Editing a nanobody against a DUF2442 domain protein

The target is a DUF2442 domain-containing protein from Bacillota: MEGRPITKVEPMENGMLQVTFDTGNFVTVDMKPRFTGFRFGALQHSDIWNSADTDGSFVHWYKSGCPAPVAELAYDEIMKMTLGKSY

The starting nanobody, numbered sequentially rather than by an antibody scheme: QVQLVESGGGLVQAEGSLRLSCLVSGDLFSNFGMGWYRQAPGKQREFVARITSNGATNYADSVRGRFTISKDNSKKTLYLQMGSLQPEDTAVYYCRLYTPDGYWGQGTQVTVSS

The predicted pose of the binder on its target:
Amino acid sequence: MEGRPITKVEPMENGMLQVTFDTGNFVTVDMKPRFTGFRFGALQHSDIWNSADTDGSFVHWYKSGCPAPVAELAYDEIMKMTLGKSY
Amino acid sequence: QVQLVESGGGLVQAEGSLRLSCLVSGDLFSNFGMGWYRQAPGKQREFVARITSNGATNYADSVRGRFTISKDNSKKTLYLQMGSLQPEDTAVYYCRLYTPDGYWGQGTQVTVSS
């Protein structure tokens, strides 16, 4: 009910995002291909990229001066991205 | 159960400084981001500053350069160092822990006289 499957997020170099789960396992998601789209294009800016944080269910990114996230990525989307890349 | 308790507010002259503290009880402090918000009488609560779990900071334009957010994980305490205070900074200041449920403190009053 109040599960928090994401326990840590670390923005890394070259658009790599390490996401750690409540099991202790982690995945590394390559976000760089998504920087050309409008949804994640703001992540090209290092100050926004390095703002990655989690509330336990989402990864959020923030732009300076803006209270709301400029991009977000849900736990379920991370799972789909990692499973979809297995091919 | 998580509780957030703000302190350090008070009355200060314009151009003065204050440091607010937010003590977090419970076990969620180190893994989540935190922030400060404020609400003046008759106005909506507004964002002031945020610090991520990895230490990245973000500020409202109205406070950038004057306020500094920081945290001490060993004391489970969030700080807001406020400098160059102006009467428009007068408000109740609230800390927040960024979880899906969201936790807020009870607030601390800051009053800046001209």

None of these binders was made or assayed; the structures and the effects on binding are all predictions.

The first candidate changes arginine 50 to phenylalanine and asparagine 58 to threonine, both in the binder's CDR2, and computed binding goes down relative to the starting design, our incumbent. The pair replaces a positive charge with an aromatic ring and an amide with a branched hydroxyl side chain. Neither nanobody is placed reliably on the target, so there are no trustworthy contacts to explain the loss. Both edits are dropped.

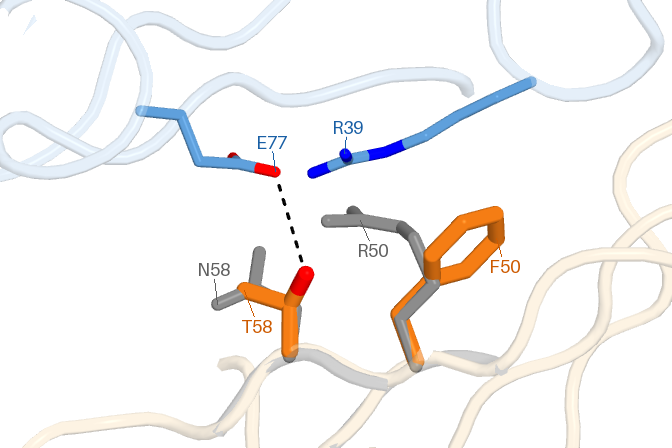
Arginine 50 to phenylalanine and asparagine 58 to threonine near target Arg39 and Glu77, with old side chains gray, new ones orange and target residues blue. Only one of the repeated predictions is pictured each time, with dashes for its possible hydrogen bonds; the description keeps to bonds found in a majority of the models.

Changing serine 53 to glutamate, also in CDR2, is predicted to diminish binding. A small neutral hydroxyl gives way to a longer, negatively charged side chain, which generally needs water or a complementary partner around it. With the binding mode uncertain before and after, we cannot tell whether size or charge is responsible. Ser53 stays.

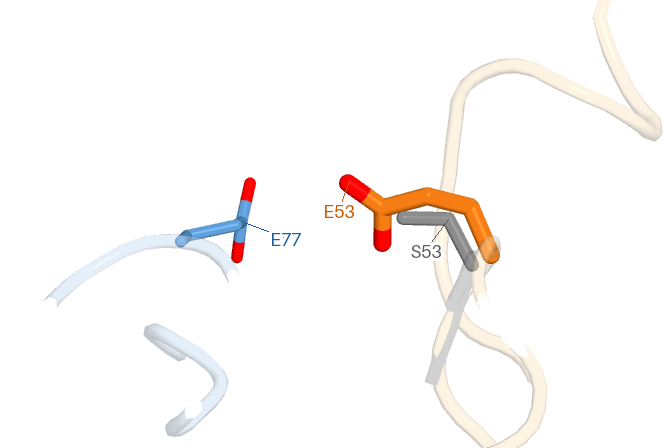
Serine 53 to glutamate, with the old binder overlaid on the new pose and target Glu77 drawn.

For asparagine 54 to serine in CDR2, the predicted effect is negative. Serine keeps the position polar but has less reach and fewer ways to hydrogen bond than the amide. That could matter, although neither model is dependable enough to identify a lost bond. The incumbent keeps Asn54.

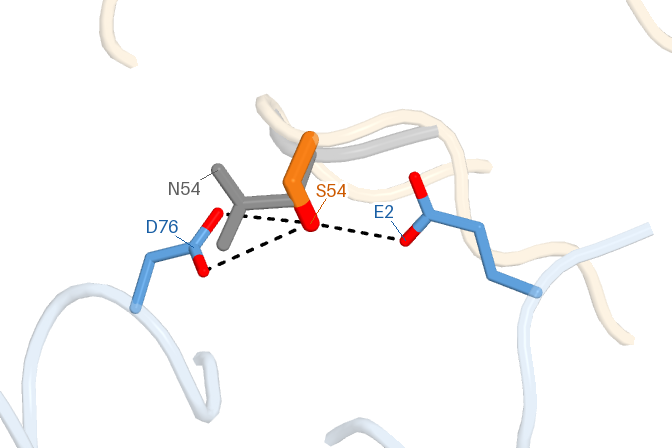
Asparagine 54 to serine, shown with target Glu2 and Asp76.

The next candidate combines arginine 50 to asparagine in CDR2 with aspartate 101 to serine in CDR3, and computed binding goes down. Two opposite charges become neutral polar groups, leaving the binder's net charge as it was. Its placement remains unresolved, and because the edits come together, neither can be blamed individually. Neither is carried forward from this candidate.

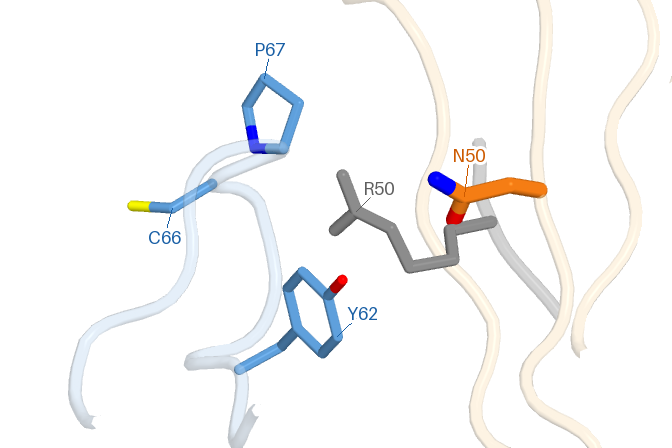
Arginine 50 to asparagine, with target Tyr62, Cys66 and Pro67.

In CDR1, phenylalanine 32 to leucine is predicted to diminish binding. Leucine is still hydrophobic, but it is smaller and lacks the flat face of the ring. One might infer that shape or bulk matters here beyond simple greasiness, though the uncertain docking cannot confirm it. Phe32 is retained.

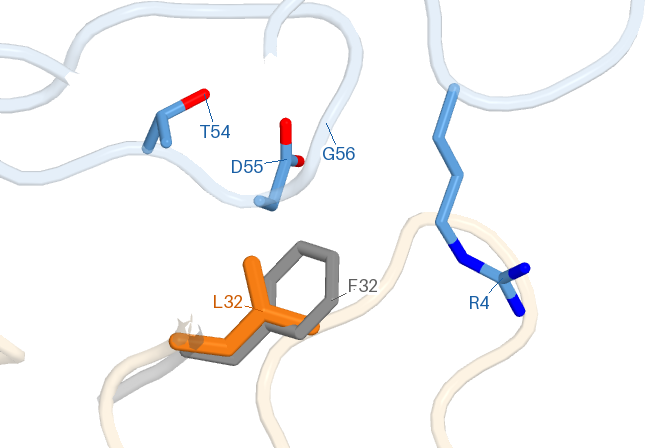
Phenylalanine 32 to leucine among target Arg4, Thr54, Asp55 and Gly56.

Tyrosine 59 to histidine, at the far end of CDR2, has a negative predicted effect. The position keeps a ring, now smaller and more polar. No credible contact accounts for the result, which might reflect either the nanobody's own structure or its approach to the target. The edit is set aside.

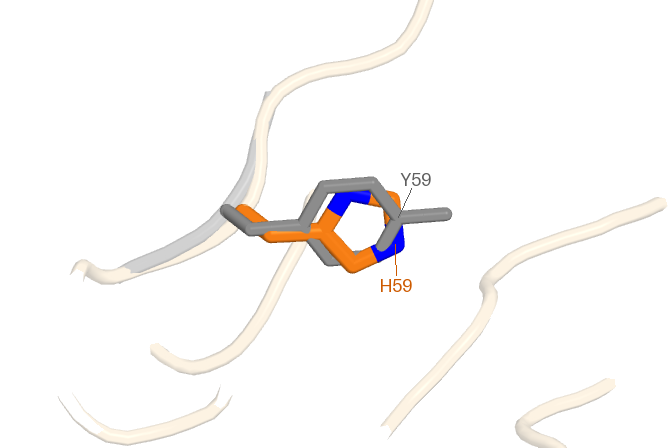
Tyrosine 59 to histidine, with no target residue near enough to be drawn.

With arginine 50 to lysine and asparagine 58 to serine, both in CDR2, computed binding goes down. These are fairly conservative edits: lysine preserves the positive charge while giving up the broad guanidinium group, and serine is a shorter polar residue. The complex is still poorly defined, so the cost cannot be assigned to either side chain, and the starting design remains the incumbent.

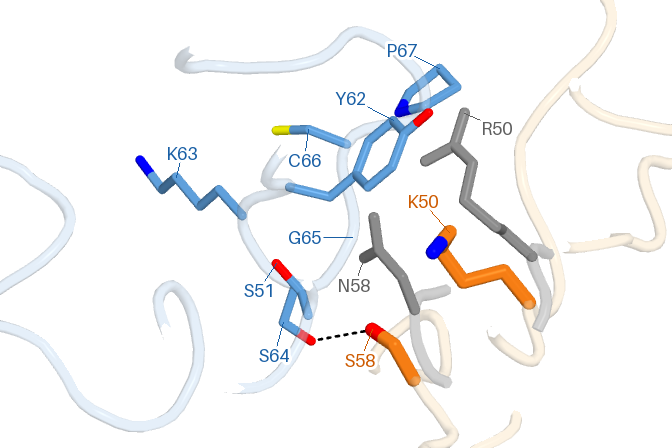
Arginine 50 to lysine and asparagine 58 to serine, with target Ser51 and the stretch from Tyr62 to Pro67.

Asparagine 31 to tyrosine in CDR1, together with arginine 50 to tyrosine in CDR2, is predicted to diminish binding. Tyrosine is common in antibody interfaces because it offers both a broad surface and a hydrogen bonding group. Adding two here does not produce a convincing arrangement with the target, and the pair is discarded.

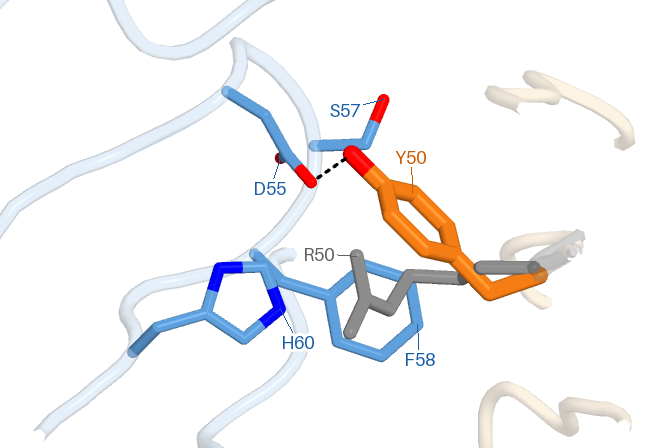
Arginine 50 to tyrosine, shown with target Asp55, Ser57, Phe58 and His60.

The predicted effect of arginine 50 to serine in CDR2 plus aspartate 101 to isoleucine in CDR3 is negative. One charged side chain is cut short and the other becomes hydrophobic, with no reliable interface to interpret. Every replacement of binder Arg50 so far has come with a second edit, so these losses do not establish that arginine itself is needed. The incumbent is unchanged.

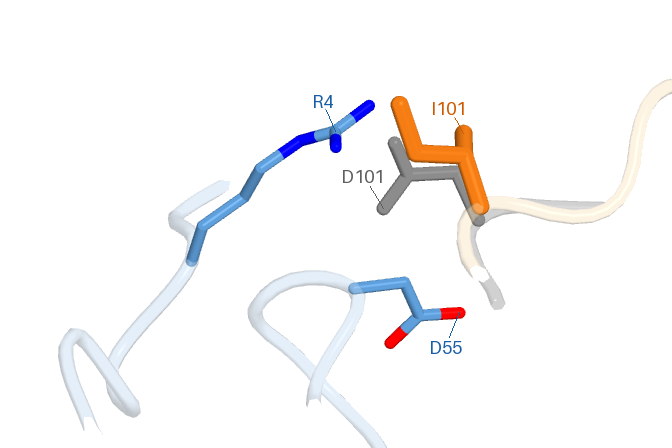
Aspartate 101 to isoleucine, with target Arg4 and Asp55.

When the edit is asparagine 54 to methionine in CDR2, computed binding goes down. Both a short polar replacement and a long nonpolar one have now fared worse at this position, each tested alone. That suggests something useful about the amide or its geometry, though the models are too uncertain to name a partner for it. Asn54 stays.

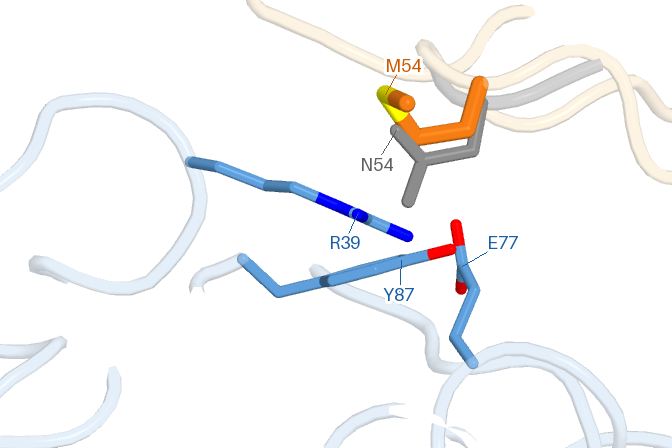
Asparagine 54 to methionine, shown with target Arg39, Glu77 and Tyr87.

Pairing leucine 28 to phenylalanine in CDR1 with aspartate 101 to glutamine in CDR3 leaves computed binding about the same. The first enlarges a hydrophobic side chain, and the second trades a negative charge for a longer neutral amide. Each could be harmless, or their effects could cancel. The nanobody still has no settled position, and the edits are not kept.

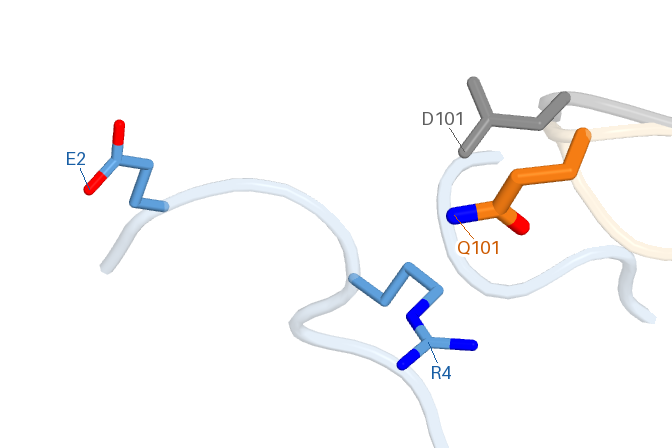
Aspartate 101 to glutamine, with target Glu2 and Arg4.

For asparagine 31 to serine in CDR1, the predicted effect is essentially neutral. One small polar residue seems to serve about as well as the other, although tolerance in such an ill-defined complex says little about the position's role. With nothing gained, the incumbent keeps Asn31.

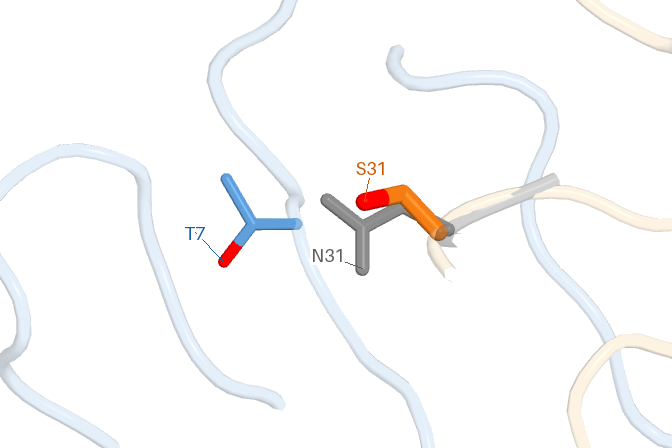
Asparagine 31 to serine beside target Thr7.

Glycine 33 to asparagine in CDR1 and tyrosine 98 to leucine in CDR3 are together predicted to diminish binding. The candidate adds a side chain where there was none and removes an aromatic ring near the base of CDR3. Either could disturb the loops, but no dependable contacts distinguish the possibilities. Both edits are dropped.

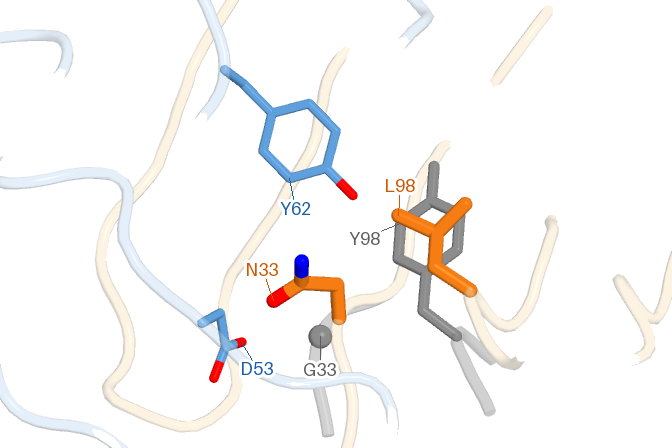
Glycine 33 to asparagine and tyrosine 98 to leucine, with target Asp53 and Tyr62.

With leucine 28 to phenylalanine in CDR1 and serine 53 to asparagine in CDR2, computed binding goes down. Binder Phe28 was part of a neutral pair earlier, whereas enlarging Ser53 was unfavorable on its own, so suspicion falls on position 53. That is only an inference, since the edits are not separated and the docking remains doubtful. The incumbent stands.

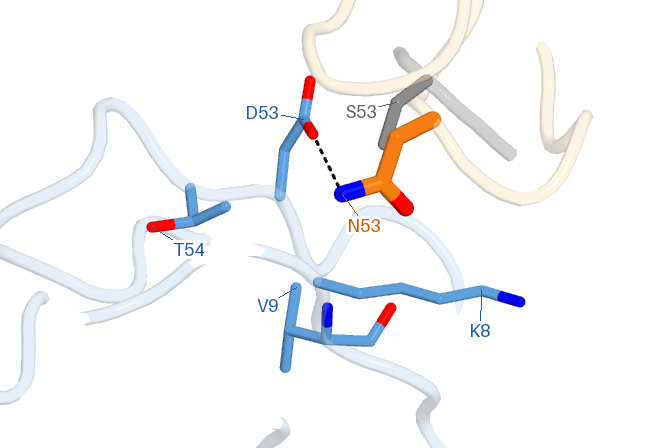
Serine 53 to asparagine, with target Lys8, Val9, Asp53 and Thr54.

Glycine 33 to histidine, alone in CDR1, has a negative predicted effect. Glycine allows close approach to the backbone and permits conformations that other residues resist. Losing either property would fit both this result and the earlier one involving asparagine, though again there is no firm pose to check against. Gly33 is retained.

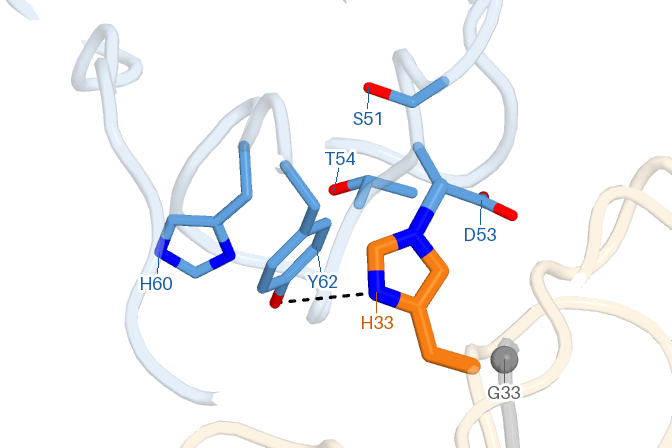
Glycine 33 to histidine among target Ser51, Asp53, Thr54, His60 and Tyr62.

Proline 100 to arginine, in CDR3, is predicted to boost binding by a large margin. With proline the nanobody has no reliable placement; with arginine it takes up a defined one. Binder Arg100 forms a salt bridge with target Asp55 and lies against both that residue and target Phe58. Its main chain also hydrogen bonds to the main chain of Asp55.

Arginine suits this spot, where an acidic loop residue sits near an aromatic one on a strand, because it offers a positive tip and a long side chain for packing. Removing proline also frees the backbone and restores an amide hydrogen. The gain plausibly draws on both side chain and backbone, but a single replacement cannot separate them. This candidate becomes the incumbent.

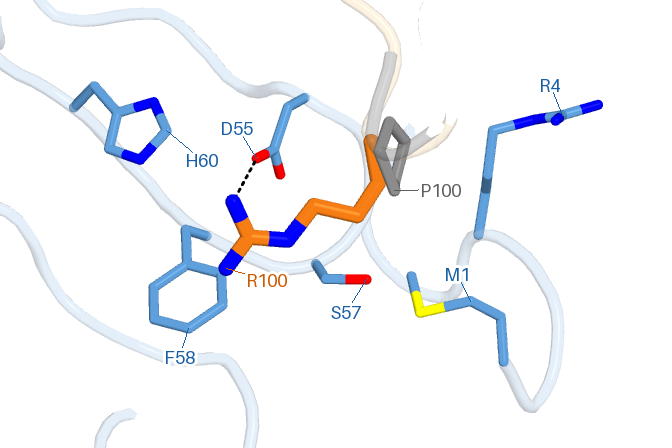
Proline 100 to arginine, with target Met1, Arg4, Asp55, Ser57, Phe58 and His60.

On that incumbent, the next candidate changes arginine 50 to lysine in CDR2 and aspartate 101 to serine in CDR3, and computed binding goes up. Before the edits, binder Arg50 rests against target Tyr62 and hydrogen bonds to the backbone of target Pro67. Lys50 keeps the Tyr62 contact, gives up that hydrogen bond and makes a salt bridge with target Asp53. In CDR3, binder Asp101 had a salt bridge with target Arg4. Ser101 loses it and instead hydrogen bonds to target Glu2 through both its backbone and its hydroxyl, while the backbone of binder Arg100 gains a bond to Glu2 as well.

A reasonable reading is that lysine places its charge well for target Asp53, and that removing the binder's carboxylate lets target Glu2 approach CDR3. Neither edit is isolated, so the credit belongs to the pair, and both are kept. Each appeared earlier in a losing candidate, with a different partner and with Pro100 still present, so their value may depend on the partner edit or on the pose that comes with Arg100.

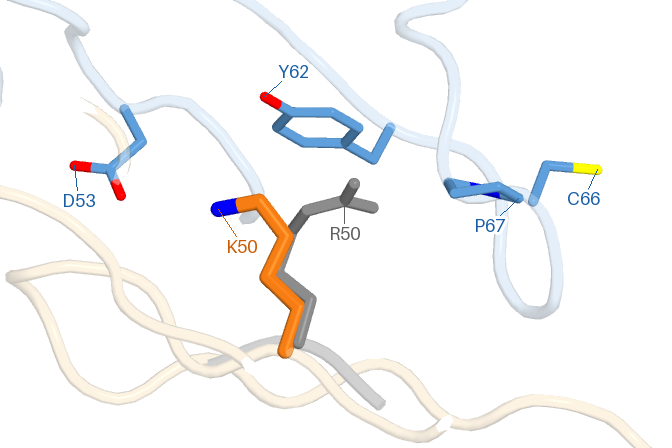
Arginine 50 to lysine, with target Asp53, Tyr62, Cys66 and Pro67.

The best design overall carries Lys50, Arg100 and Ser101: QVQLVESGGGLVQAEGSLRLSCLVSGDLFSNFGMGWYRQAPGKQREFVAKITSNGATNYADSVRGRFTISKDNSKKTLYLQMGSLQPEDTAVYYCRLYTRSGYWGQGTQVTVSS

Its predicted binding is far better than that of the starting nanobody, although the modelled interface is only moderately confident.

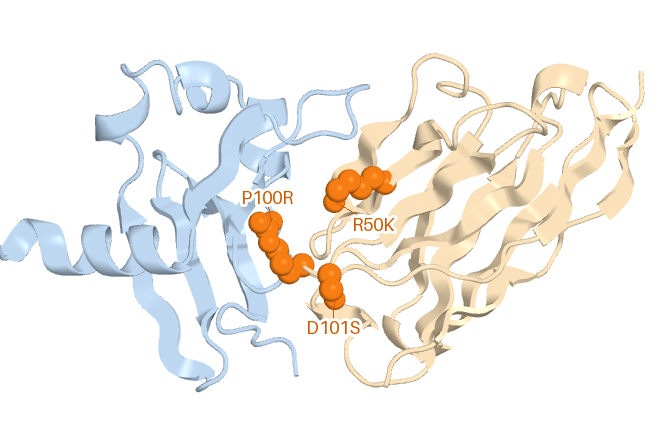
The whole final complex, with the target pale blue, the binder pale orange and the side chains that differ from the start as orange spheres.

What the predictions favor against this target is a binder that satisfies three acidic loop residues, Glu2, Asp53 and Asp55. The strongest evidence is for arginine at binder position 100, pairing with target Asp55 and contacting Phe58. Alongside it, they favor the combination of lysine at 50, for target Asp53 and Tyr62, and a small neutral hydroxyl at 101, for target Glu2.

Unchanged residues carry the rest of the modelled interface. Binder Leu28 and Phe32 lean on target Arg4, with the ring also covering target Thr54 through Gly56. Target Asp53 is held by hydrogen bonds from the binder's Gly33 backbone and Ser53, with binder Thr52 alongside. Binder Asn54 bonds to the backbone of target Val9, and binder Asn58 to the backbones of target Lys63, Gly65 and Cys66. From the framework, Phe47 meets target Pro67 and Arg64 hydrogen bonds to target Ser64.

The predictions therefore favor keeping an aromatic ring at binder position 32, glycine at 33, serine at 53, amides at 54 and 58, and tyrosine at 59, though no contact explains that last preference. They argue against proline at 100, and against added bulk at 33 or 53, where it would probably crowd target Asp53 and where an acid could also repel it. The unfavorable edits were all made before the nanobody had a defined pose, so those structural explanations remain inferences from the final model.